Student: The target is an HMA domain-containing protein from Bacteroidota: MKKASSVFLIVLFIISCNKIKPETRTISKTDKDSLLVVAVPKAGCQNCQKVIEGGLVDLKGVKQTILNLHTKEVSIVYNPEITNSNTLENTVKHLAHKIPCK

The starting design is a 75-residue minibinder: SDAYERLLYEATRAEVLEIIDELGGGATYDTIEAAFDAEVDAALKFLSKKQAKDLAEDLDIVFNNVMFDLRPEYQ

Where do they meet?

Tutor: All three binder helices touch a hydrophobic target helix around F8 and L12. Helix 3 also reaches the target's K19, I20, C45 to N47, and P100. Every structure and outcome here is computed rather than measured. Each variant is compared with the reference, the best design so far.

Student: Would A43V/Y74W hurt how this binder sticks?

Tutor: No, it should help, and it becomes the reference. In helix 2, A43 only grazes target L9 and L12, while valine rests against both and F13. In helix 3, tryptophan reaches target P100, where tyrosine has no lasting contact. Either substitution could help by burying more nonpolar surface.

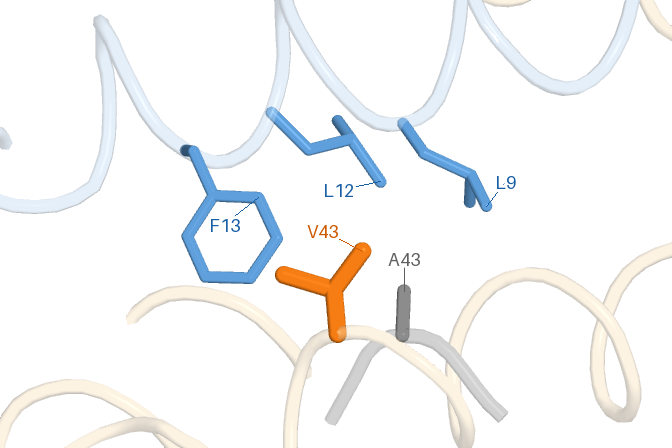
A43V beside target L9, L12 and F13, with the old side chain gray, the new orange and target residues blue. Dashes in these pictures mark polar contacts in a single prediction; the text goes by what most predictions agree on, which may be fewer bonds.

Student: Would E10A/V43A/I61M strengthen the grip?

Tutor: No, the predicted grip is far weaker, with no reliable bound arrangement. Binder E10 has no stable contact to lose, but V43A shortens the new valine, and I61M alters a residue nestled against target I20, L69 and H70. Their effects can't be separated.

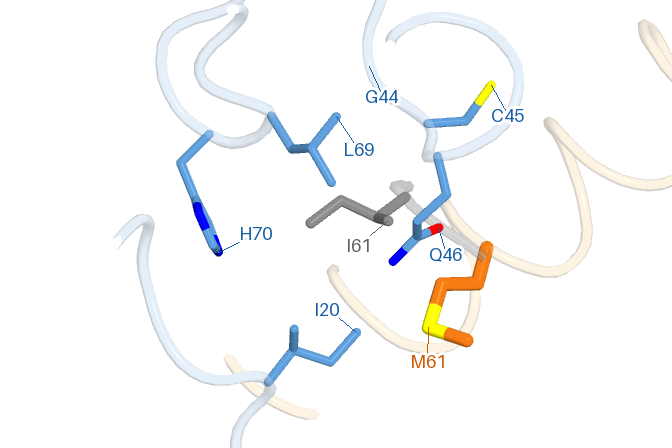
I61M near target I20, L69 and H70.

Student: How would Y4M/D69E change engagement?

Tutor: It should weaken it greatly, and the binder's placement becomes uncertain. In the reference, helix 1's Y4 lies against target I15, N18 and K19, and helix 3's D69 hydrogen-bonds to target N47. Losing the ring or lengthening the acid could spoil the fit.

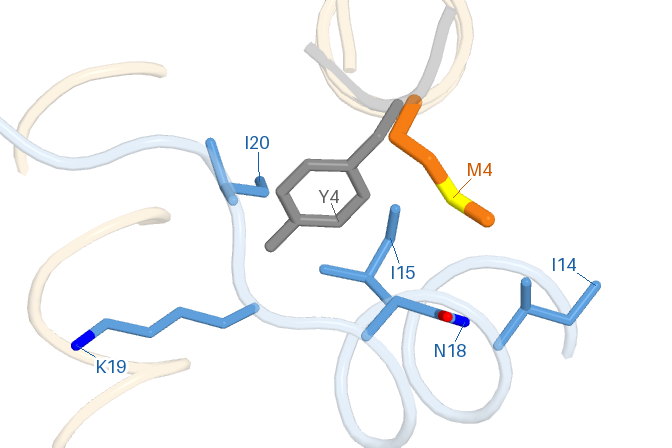
Y4M near target I15, N18 and K19.

Student: Would D30L/D58N hurt binding?

Tutor: Yes, it's predicted to hurt. Helix 3's D58 forms a salt bridge with target K19 and a hydrogen bond to the I20 backbone. Neutral asparagine keeps only the packing against I20, which may explain the decline, though D30L also loses a faint contact with target K102.

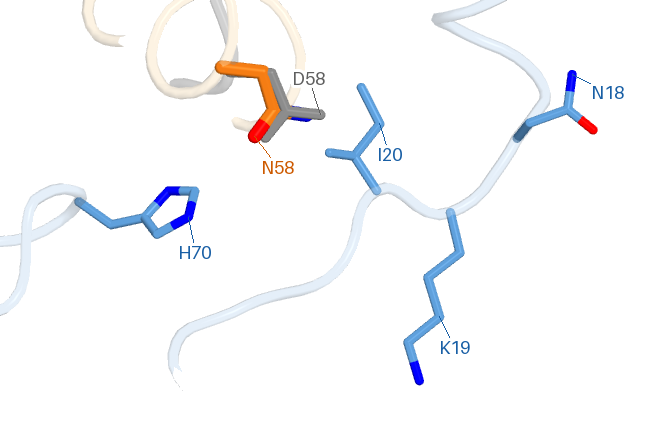
D58N beside target K19 and I20.

Student: Would D58N/I61Y tighten the hold?

Tutor: No, the modelled hold is much weaker, without a dependable structure. The charge facing target K19 goes again, and tyrosine may be too bulky beside target I20, L69 and H70.

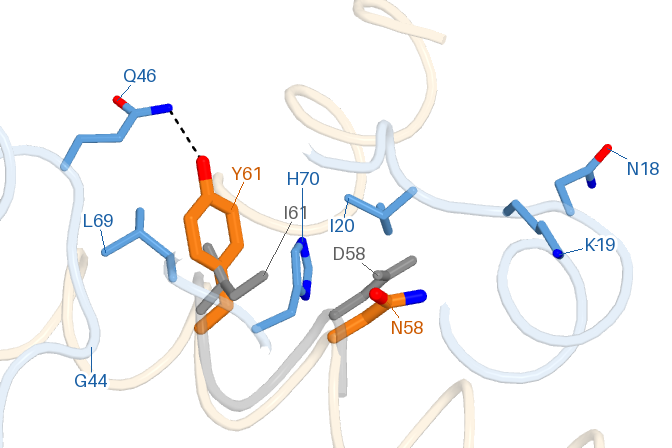
D58N/I61Y near target K19, I20, L69 and H70.

Student: What would Y4M/E5Q/D69E do to engagement?

Tutor: It's expected to weaken it sharply, leaving the complex unresolved. E5Q neutralizes a residue lying against target I20, but the other two substitutions already fare badly together, so this shows only that glutamine doesn't rescue them.

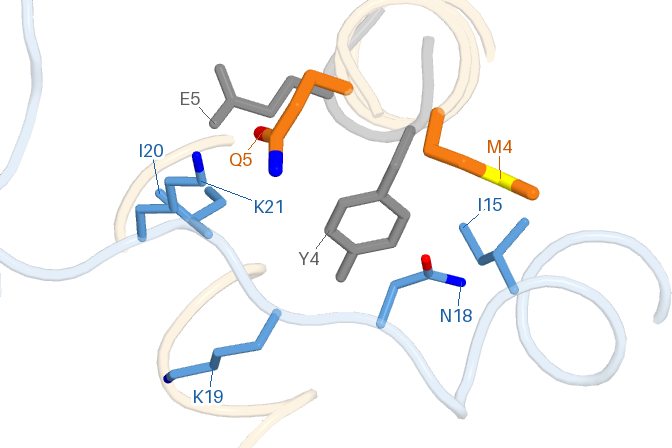
Y4M/E5Q near target I15, K19 and I20.

Student: Would E5Y/L59F hurt how it sticks?

Tutor: Yes, it's predicted to hurt badly. Binder E5 touches target I20, and helix 3's L59 meets target L12. Aromatic rings might crowd either spot, but the new placement is too uncertain to tell.

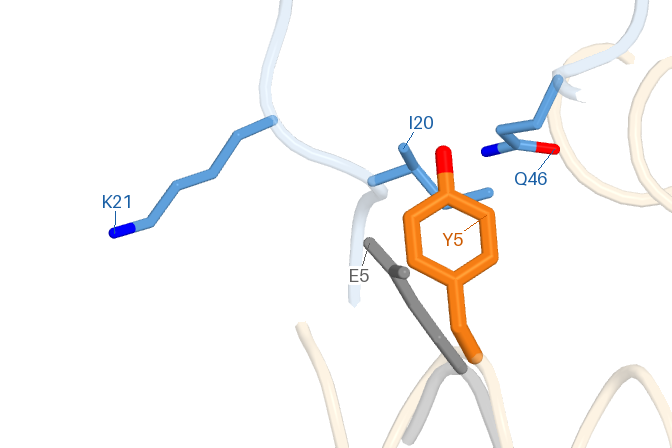
E5Y near target I20, K21 and Q46.

Student: Would L7Y/L59R strengthen the grip?

Tutor: No, it likely weakens it, and no trustworthy arrangement emerges. The two leucines cover target V11 and L12, respectively. Arginine's charge probably suits that greasy surface poorly, though the larger tyrosine may contribute.

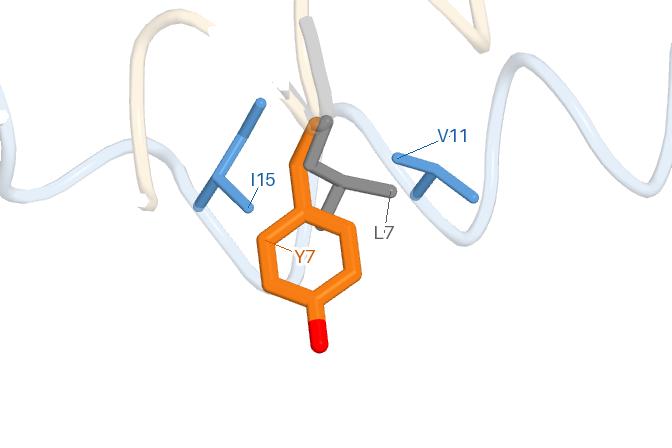
L7Y beside target V11 and I15.

Student: How would L55F/R71E change engagement?

Tutor: It should strengthen it, so both helix 3 substitutions join the reference. L55 touches only target L12, whereas phenylalanine spans L12, I15 and S16, plausibly covering that helix better. Position 71 touches target P100 with either charge. Binder E18 and I19 also pick up target K2, so the ring can't take sole credit.

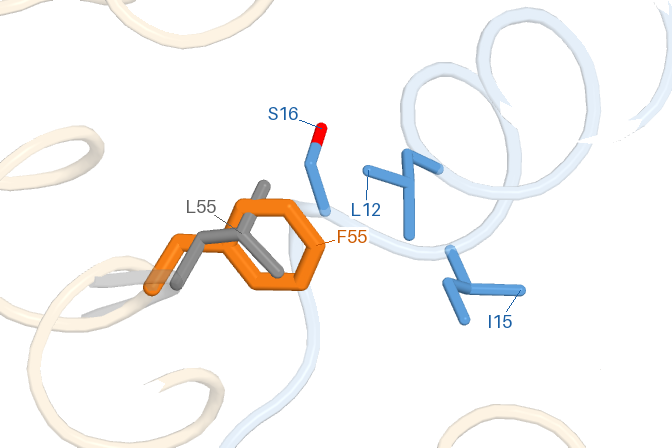
L55F beside target L12, I15 and S16.

Student: Would E15L/E39K hurt binding?

Tutor: Yes, it's predicted to. These glutamates, in helices 1 and 2, both form salt bridges with target K2, and both bridges vanish. Leucine still touches target S5 and F8 but loses the hydrogen bond to the S5 backbone, while lysine may repel K2.

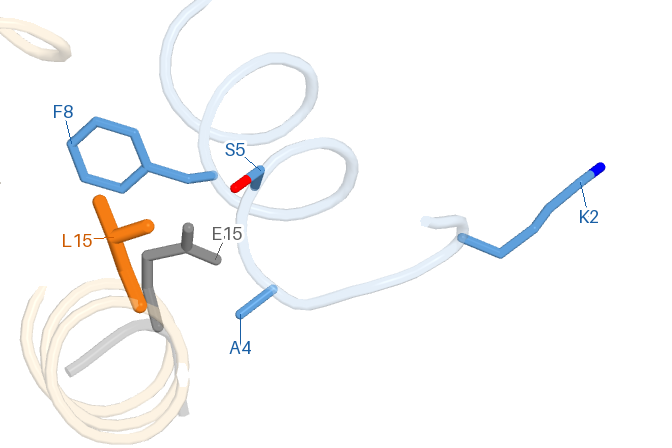
E15L near target K2, S5 and F8.

Student: Would S1L/Y4Q/F68A improve the hold?

Tutor: No, the computed hold is far weaker, with no settled placement. Binder S1 only brushes target K19, but Y4 covers target I15, N18 and K19, and helix 3's F68 covers target N47, V51 and P100. Removing both rings probably sacrifices substantial packing.

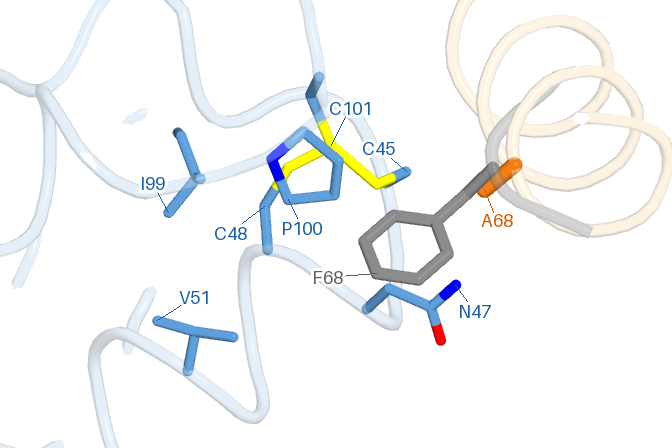
F68A near target N47, V51 and P100.

Student: How would E15L/F55L/I61M affect engagement?

Tutor: It should weaken it greatly. Binder position 15 loses its bridge to target K2, and position 55 loses target I15 and S16. Methionine keeps target I20 and H70 and adds L69, apparently without compensating.

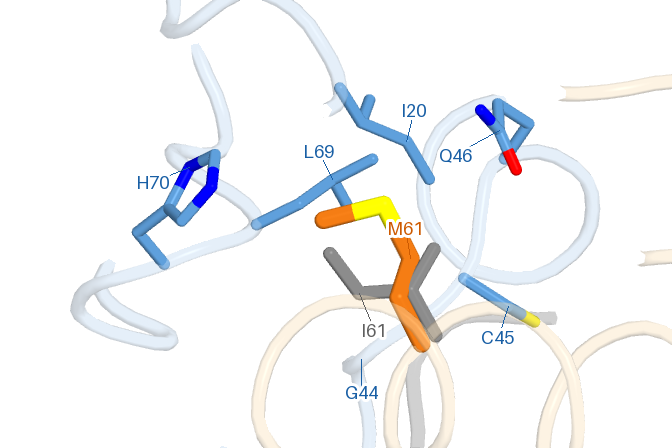
I61M beside target I20, L69 and H70.

Student: Would F55L/I61M alone hurt?

Tutor: Yes, it's predicted to hurt, though less. Contacts at both positions change as before. Keeping E15 is the only difference, which suggests glutamate is useful there, even though here it hydrogen-bonds to target S5 and loses its K2 bridge.

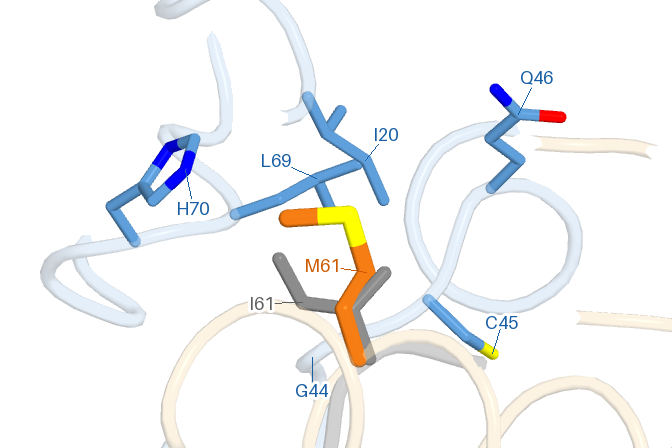
I61M among target I20, Q46, L69 and H70.

Student: Would Y29R/D58S strengthen the grip?

Tutor: No, the expected grip is much weaker, and the bound geometry is unclear. Helix 2's Y29 lies against target P100, C101 and K102, where arginine would bring like charges together. Serine may be too short to replace D58 at target K19 and I20.

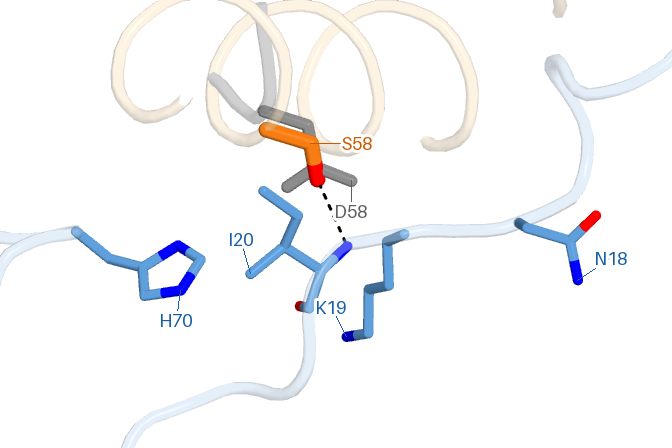
D58S beside target K19 and I20.

Student: How would A42I/N64R/N65D change engagement?

Tutor: It should strengthen it, and this becomes the reference. In helix 2, A42 skims target F13, while isoleucine settles against L9. In helix 3, arginine keeps target C45 and C101, adding G44 and a hydrogen bond to the K42 backbone. D65 retains asparagine's hydrogen bonds to target Q46 and N47 and adds one from its own backbone to N47. Its charge may suit the backbone amides there, but any of the three could be responsible.

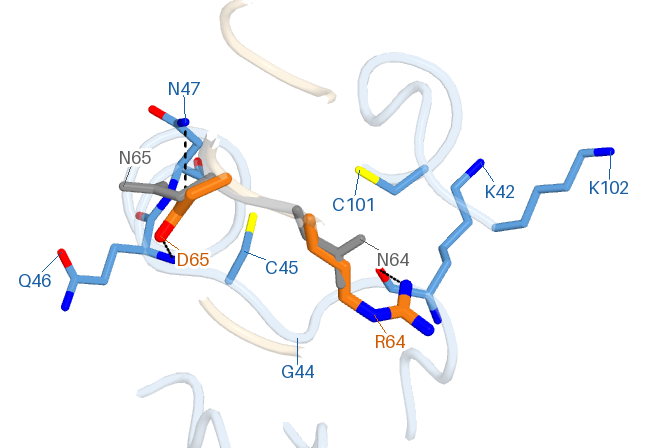
N64R/N65D near target K42, C45, Q46 and N47.

Student: Would I19T/L47Y hurt how it sticks?

Tutor: Yes, it's predicted to hurt severely, leaving no credible placement. Helix 1's I19 touches target K2, and L47, in a binder loop, touches target S16. Threonine offers less nonpolar surface and tyrosine needs more room, but these modest contacts don't explain so large a loss.

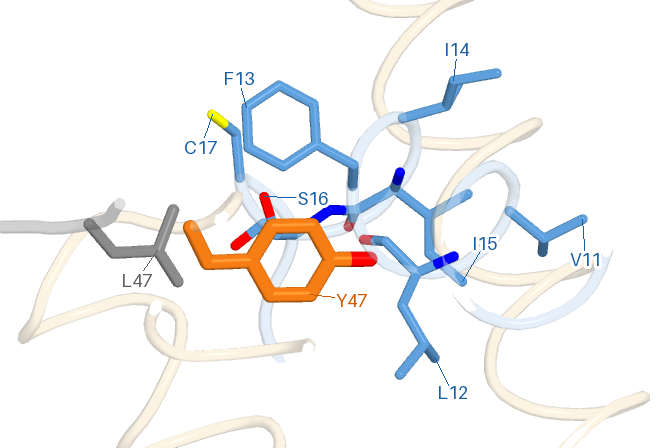
L47Y near target F13 and S16.

Student: Would E5T/R6K strengthen the grip?

Tutor: No, predicted binding stays roughly where it is, so the reference stands. Threonine largely gives up E5's packing against target I20 and loses its hydrogen bond to Q46, suggesting these are dispensable. Neither residue at binder position 6 holds on to the target.

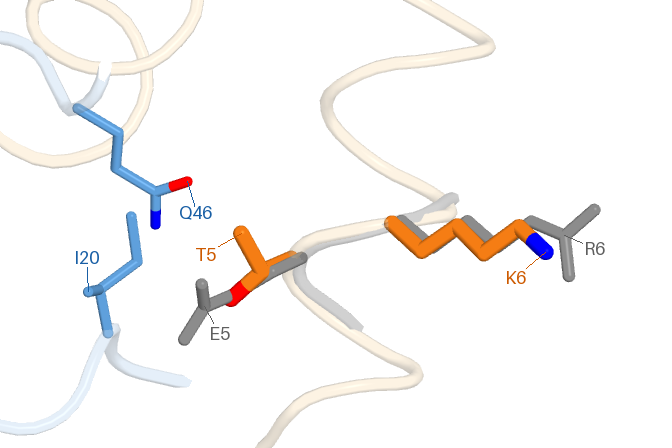
E5T/R6K with target I20 and Q46.

Student: Which design comes out best overall?

Tutor: The one carrying A42I/A43V/L55F/N64R/N65D/R71E/Y74W, predicted to bind far better than the start: SDAYERLLYEATRAEVLEIIDELGGGATYDTIEAAFDAEVDIVLKFLSKKQAKDFAEDLDIVFRDVMFDLEPEWQ

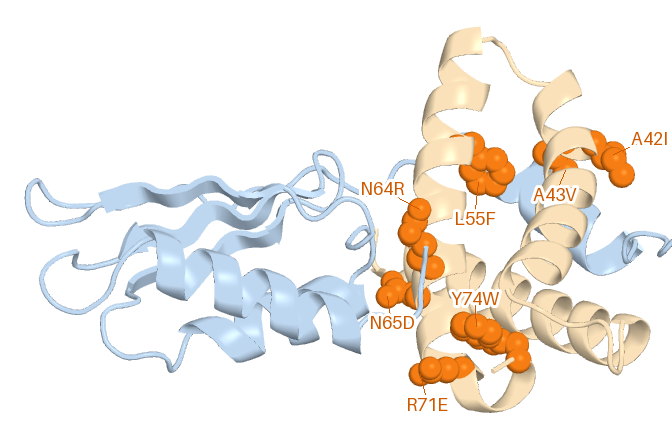
The final complex, target pale blue and binder pale orange, with side chains differing from the start as orange spheres.

Student: So what does this target want from a binder?

Tutor: The predictions favor hydrophobic coverage of the target helix, with isoleucine at binder position 42, valine at 43, phenylalanine at 55 and leucines at 7 and 59. They favor aromatic rings at 4, 29, 68 and 74, and isoleucine at 61. On the polar side, they favor acids at 15 and 39 facing target K2, aspartate at 58 facing target K19, and binder R64, D65 and D69 hydrogen-bonding around target K42 to N47.

They disfavor variants that strip those rings, remove the acids facing lysines, or put bulkier residues at binder positions 47, 59 or 61. Because the substitutions come in groups, most of these single-position preferences remain inferences.